The target was an RNA-binding S4 domain-containing protein from Clostridia, and the sequence used may be just one domain of it. The binder was a nanobody (VHH).

Target sequence: MKEVKINTDYITLDQFLKYVGIAETGGKGKQMILDGLVKVNGNIELKRGKKLRSGDIVVVNGHEFIIL

Starting nanobody: QVQLVESGGGLVQPGGSLRLSCAASGFDISSSRNLLIGWFRQAPGQGLEAVAAILIREDGIYYADSVKGRFTISRDNSKNTLYLQMNSLRAEDTAVYYCAAVLRPGGGRGKSLAYWGQGTLVTVSS

Here is the predicted structure of the unmutated complex.
Amino acid sequence: MKEVKINTDYITLDQFLKYVGIAETGGKGKQMILDGLVKVNGNIELKRGKKLRSGDIVVVNGHEFIIL
Amino acid sequence: QVQLVESGGGLVQPGGSLRLSCAASGFDISSSRNLLIGWFRQAPGQGLEAVAAILIREDGIYYADSVKGRFTISRDNSKNTLYLQMNSLRAEDTAVYYCAAVLRPGGGRGKSLAYWGQGTLVTVSS
Repeated sequence: MKEVKINTDYITLDQFLKYVGIAETGGKGKQMILDGLVKVNGNIELKRGKKLRSGDIVVVNGHEFIIL
Repeated sequence: QVQLVESGGGLVQPGGSLRLSCAASGFDISSSRNLLIGWFRQAPGQGLEAVAAILIREDGIYYADSVKGRFTISRDNSKNTLYLQMNSLRAEDTAVYYCAAVLRPGGGRGKSLAYWGQGTLVTVSS
């Protein structure tokens, strides 16, 4: 599990996957989300524009992230 | 100073139960400043895994799929203490369990910070 600090009020889920290096591009991140590969706070999230904020937990490809 | 102190770990047989406690000081676990408080674990040779958390902003509770129906997170605000009731324990639950909180910075500026306890060992073995 990795702690991820963001400098803004939120980051969108597709941008987050790029930011942490899970996806090479926002487009790759979008596809992973649409394929149901990403959980936010325990639930599969299908919206690439889901706003992530401090305290959110993201799980993808066996990697867990907590947003600060 | 923010501190989190875990207790209640130990050796237990498969199918058994344990209750973990996390005494918090330096902040109120019920405060809106507390964005998340929860339990995380690290098994030997593995990364950290989120087990259960109270998501204060969403007024919700998170459980990892591997523990749903067996573990219950709760808190006692009067004692400023977080709990994890672990039932039907399995060998794969063996890990060091950590209590952690994510707090907003005072004044609404700067980054949120995570605070971690020292961990308590849970061993599930015949």

The site on the target comprised strand residues E3, K5, G55, D56, I57, E64, I66, I67 and L68, together with loop residues M1, I6, K39, N41, G42, R53 and S54. All structures were computed, and each substitution was judged by how a prediction model scored the interface, with nothing measured. Every round started from the best design so far, the incumbent, and was compared with it.

Round 1 made the substitution L35Y in CDR1. The starting nanobody could not be placed reliably on the target, so L35 had no assignable contacts. The variant was a better predicted binder and became the incumbent. Y35 rested against target S54, which may suit a neighbour with a polar group better than it suits leucine.

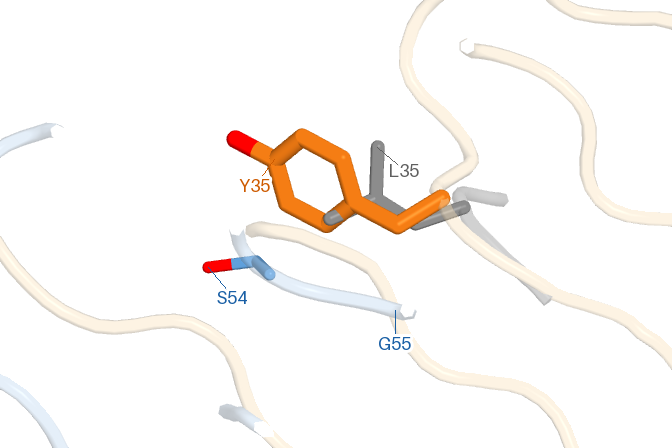
L35Y beside target S54 and G55, with the old side chain in gray, the new one in orange and target residues in blue. Dashes in these pictures mark polar contacts in a single prediction; the description keeps to bonds found in a majority of the models.

Round 2 tried L55V in CDR2, where the leucine lay against target N41. The modelled interaction got weaker. Valine still touched N41, and salt bridges formed from binder R57 to target D56 and from binder E58 to target K50, so the contacts did not explain the decline.

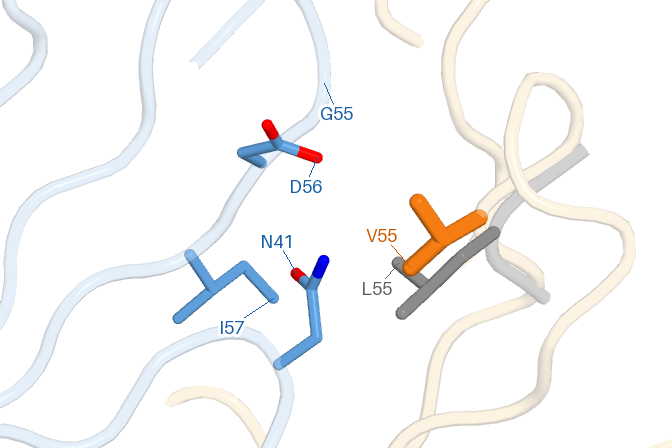
L55V with target N41, G55, D56 and I57.

In round 3, L55Y replaced the same leucine, next to target N41, with an aromatic residue. This variant was inferior by the score. The tyrosine hydrogen-bonded to N41 and pressed against both it and target G55, but its bulk may have cost more than those contacts returned.

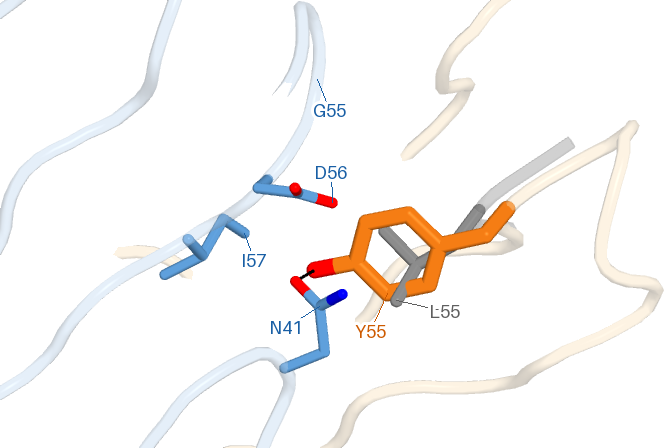
L55Y with target N41, G55, D56 and I57.

Round 4 tested E58G, removing a CDR2 carboxylate that sat near the likewise negative target D56. Predicted binding was about the same, and the incumbent stayed. Glycine made no persistent contact, while binder V102 came to touch target I66. The apparent repulsion had probably been a small burden.

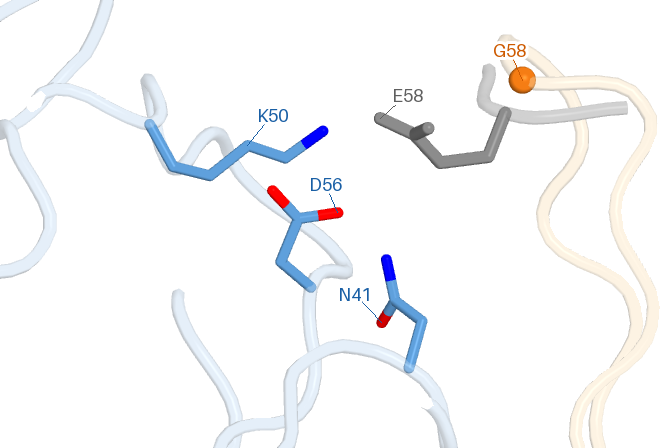
E58G near target N41, K50 and D56.

Round 5 made R57S in CDR2. The arginine had leaned on target R53, despite their shared charge, and hydrogen-bonded to the backbone of target S54. The variant was neither superior nor inferior by the score and was not kept. Serine held no stable contact, suggesting that the arginine's attractions and repulsion had roughly cancelled.

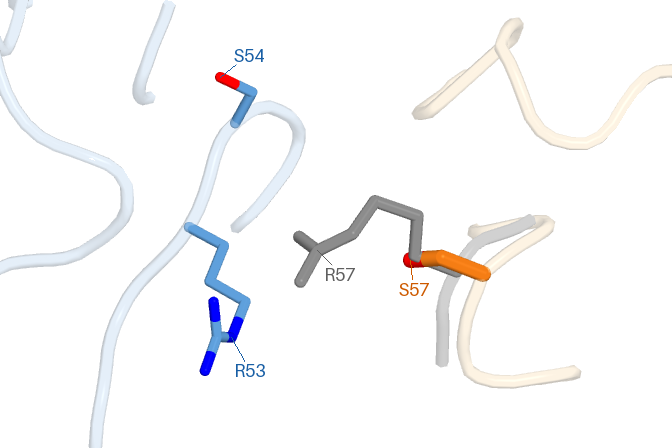
R57S near target R53 and S54.

Round 6 introduced A114R in CDR3, at an alanine touching target L68. By the model, the variant was far less likely to bind. It had no dependable placement on the target, perhaps because a long, charged side chain could not fit where a methyl group had met the leucine.

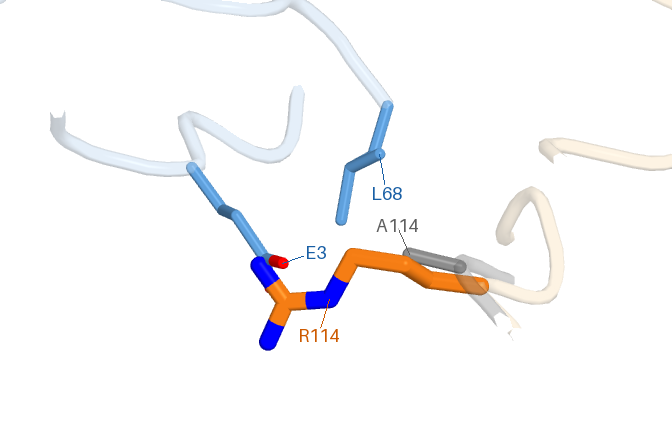
A114R overlaid on the earlier design's pose, with target E3 and L68.

Round 7 combined Y62I with A114R. In CDR2, Y62 had covered target N41, G42 and I57 and hydrogen-bonded to target E64, while A114 had touched target L68. The pair gave a much poorer predicted binder, with no reliable pose. Since A114R alone had done likewise, the effect of Y62I could not be separated.

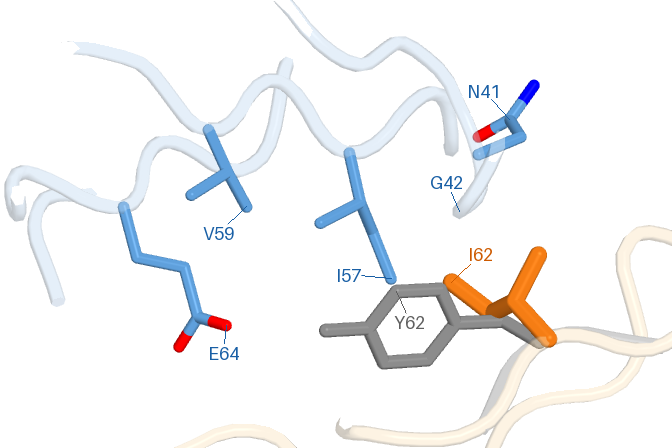
Y62I overlaid on the earlier design's pose, with target N41, G42, I57, V59 and E64.

In round 8, S112L replaced a CDR3 serine that hydrogen-bonded to target S54 and touched target L68. The variant was expected to be a weaker binder, and its position on the target became uncertain. Leucine is larger and lacks a hydroxyl, and either difference could have been responsible.

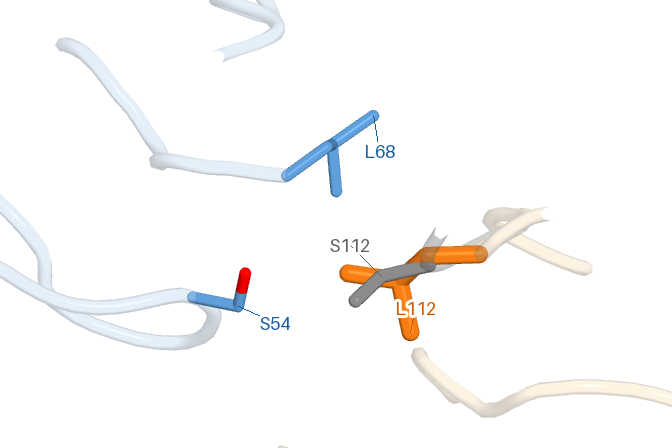
S112L with target S54 and L68.

Round 9 paired Y35F with L55Y, at residues that had met target S54 and N41, respectively. The result was a poorer predicted binder. F35 stayed against S54, and Y55 again hydrogen-bonded to N41 and reached target G55, but binder R57 lost its packing against target R53 and its bond to the S54 backbone. L55Y had been unfavorable alone, so the missing hydroxyl at position 35 could not be blamed.

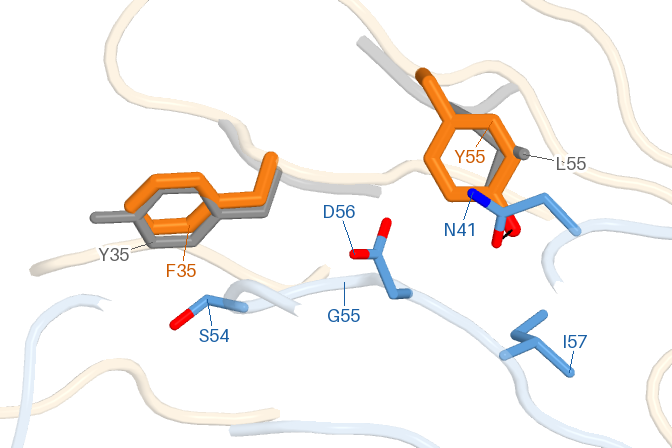
L55Y and Y35F with target N41, S54, G55, D56 and I57.

Round 10 made R57V and Y62L together. R57 had contacted target R53 and S54, and Y62 had contacted target N41, G42, I57 and E64. The modelled interaction got much weaker, and no trustworthy pose emerged. Because position 57 had tolerated serine, losing the tyrosine's ring and hydroxyl was the likelier cause, though this was not isolated.

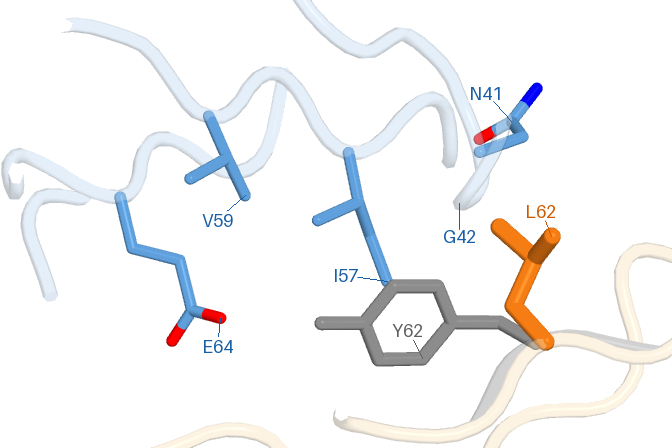
Y62L overlaid on the earlier design's pose, with target N41, G42, I57, V59 and E64.

Round 11 tried L55N on the leucine that lay against target N41. The variant was expected to be a stronger binder and became the incumbent, now carrying L35Y and L55N. The asparagine hydrogen-bonded to target D56, and binder V102 gained contact with target I66. An amide of about leucine's size could plausibly donate to that carboxylate, a bond that neither valine nor tyrosine had made.

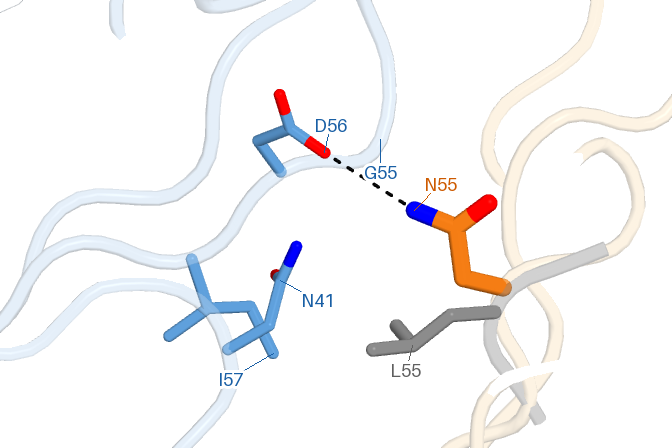
L55N with target N41, G55, D56 and I57.

Round 12 combined G60S in CDR2 with K111Q in CDR3. G60 had no lasting contact with the target, and K111 had hydrogen-bonded to target N7. The variant was superior by the score, and both substitutions joined the incumbent. S60 also lacked a lasting contact, whereas Q111 lay against target K5 and hydrogen-bonded to the backbone of target L68. A neutral amide may sit beside K5 more easily than another lysine, although neither substitution was tested alone.

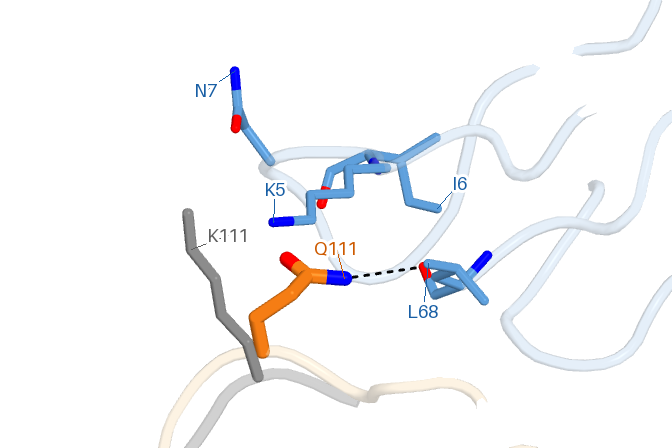
K111Q with target K5, I6, N7 and L68.

Round 13 introduced R57Y and S112Y. In this incumbent, R57 only grazed target R53 and S54, and S112 touched target L68. By the model, binding became far less likely. Y57 settled on R53 and Y112 on S54, the nanobody shifted, and binder Q111 lost its bond to the L68 backbone. Crowding at position 112 would agree with S112L, but either ring could have contributed.

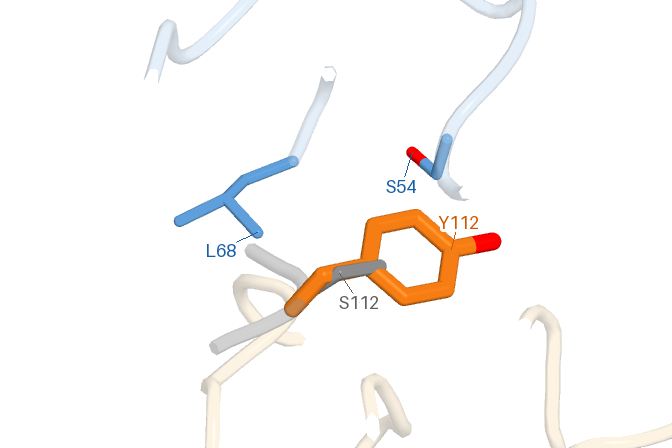
S112Y with target S54 and L68.

Round 14 tested L36Q in CDR1, where the leucine nestled against target G55, I57 and I66. The variant was far inferior by the score. Glutamine kept only the contact with G55, which binder V102 now also reached. The polar amide was probably a poor partner for the two isoleucines.

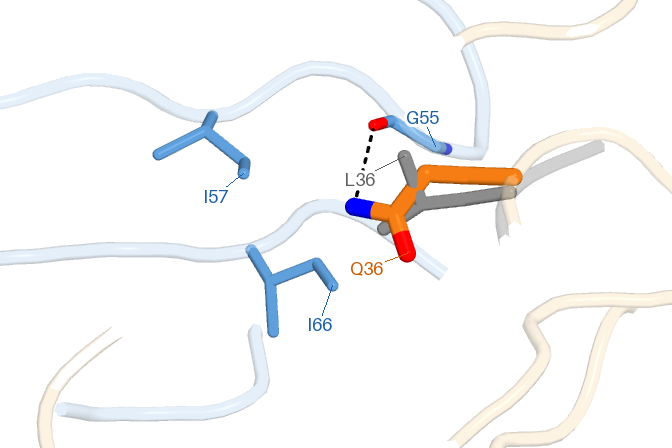
L36Q with target G55, I57 and I66.

In round 15, L36R put a positive charge in place of the same leucine over target G55, I57 and I66. A much weaker binder was predicted, and the model could not settle on a pose. Burying a large, charged group against nonpolar side chains was the likely cost.

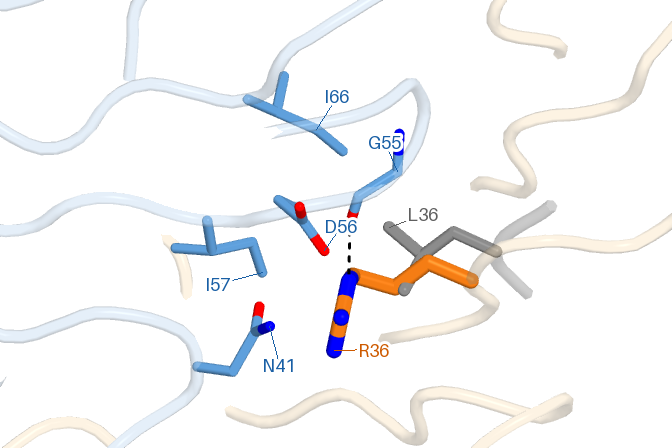
L36R with target N41, G55, D56, I57 and I66.

Round 16 made Y35D, replacing the ring that rested on target S54. The modelled interaction was essentially unchanged, and the incumbent kept Y35. Aspartate both touched and hydrogen-bonded to S54, and binder R57 formed a salt bridge with target D56. An aromatic ring therefore seemed unnecessary here when a polar contact could take its place.

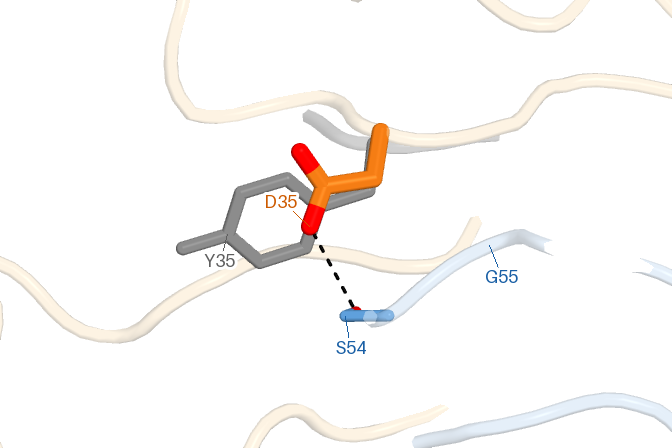
Y35D beside target S54 and G55.

Round 17 tried N55D at the asparagine that hydrogen-bonded to target D56. The variant was a far poorer predicted binder. Its new carboxylate sat near that of D56, while binder E58 was no longer close to it. With side-chain shape almost unchanged, the exchange of a hydrogen bond donor for a repelling charge was the probable cause.

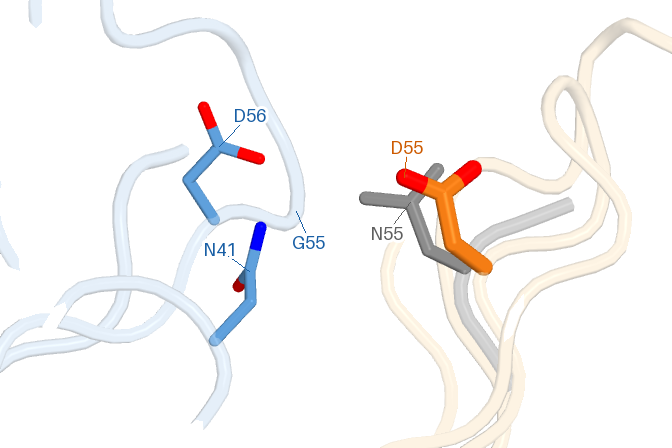
N55D with target N41, G55 and D56.

Round 18 introduced L36D at the leucine covering target G55, I57 and I66. The modelled interaction got far weaker, leaving no credible placement. Neutral polar, positive and negative replacements had all fared badly, which pointed to a need for hydrophobic packing at this position.

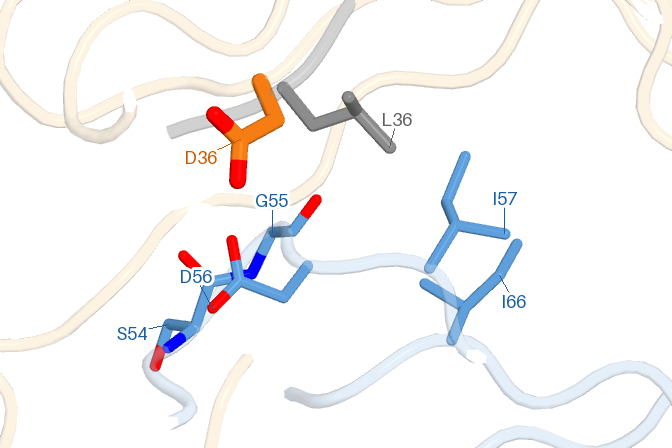
L36D overlaid on the earlier design's pose, with target S54, G55, D56, I57 and I66.

Round 19 paired V102Y with S112W in CDR3. V102 had touched target I66 and L68, and S112 had touched L68. The variant was less likely to bind, by the model, and was set aside. Y102 kept the valine's contacts and hydrogen-bonded to target E3, while W112 spread over target S54, G55 and L68. New hydrogen bonds linked binder Y62 to target E64, and binder N55 and K68 to the backbones of target G55 and G42, respectively. However, binder Y35 left target S54, and binder Q111 and W116 lost their bonds to target L68 and E3. The large rings may have displaced contacts worth more than those they added.

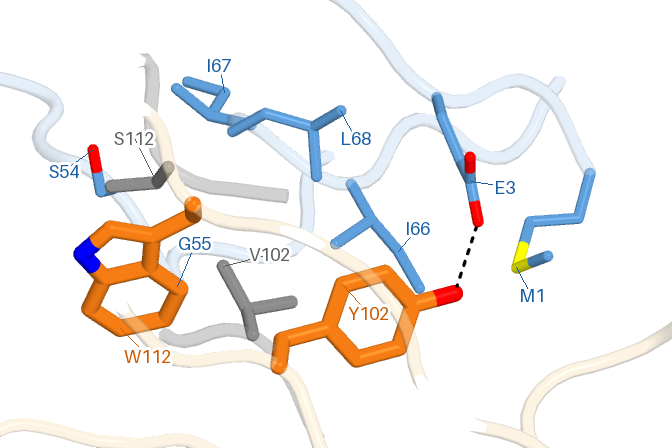
V102Y and S112W with target M1, E3, S54, G55, I66, I67 and L68.

The best design overall was the incumbent from round 12, carrying L35Y, L55N, G60S and K111Q. It was expected to be a far stronger binder than the start, and its interface was predicted with moderate confidence.

Final nanobody: QVQLVESGGGLVQPGGSLRLSCAASGFDISSSRNYLIGWFRQAPGQGLEAVAAINIREDSIYYADSVKGRFTISRDNSKNTLYLQMNSLRAEDTAVYYCAAVLRPGGGRGQSLAYWGQGTLVTVSS

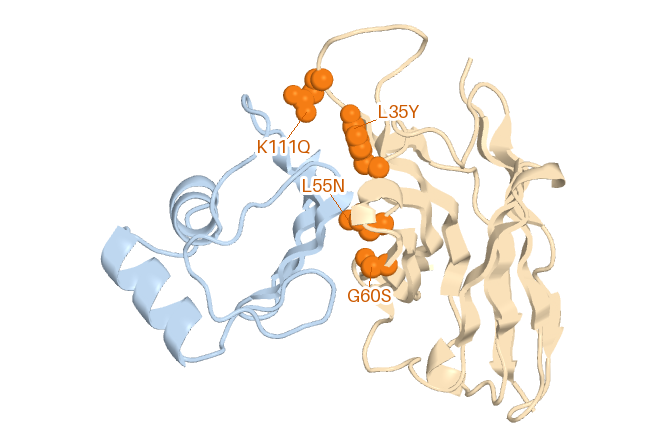
The whole final complex, with the target in pale blue, the binder in pale orange and the side chains that differ from the start as orange spheres.

Overall, the predictions favored nonpolar cover for target I57, I66 and L68. Binder L36 was the clearest case, joined by F40 on I66 and V102 on I66 and L68. Binder Y62 spanned target N41, G42 and I57 and seemed worth keeping, although it was only ever changed alongside another residue.

Around that patch, the predictions favored neutral hydrogen-bonding side chains: asparagine at binder position 55 facing target D56 and, less certainly, glutamine at 111 by the target L68 backbone. Binder position 35 accepted tyrosine or aspartate against target S54, while 57 and 58 could each be shortened with little effect. Untested framework contacts completed the interface, with binder L48 and W116 on target M1, W116 bonded to target E3, the binder A50 backbone bonded to target E64, and binder D65 in a salt bridge with target K39.

The predictions disfavored polar or charged residues at binder position 36, valine, tyrosine and especially aspartate at 55, and arginine at 114. Every variant with a side chain larger than serine at 112 also ranked lower, even when it added contacts.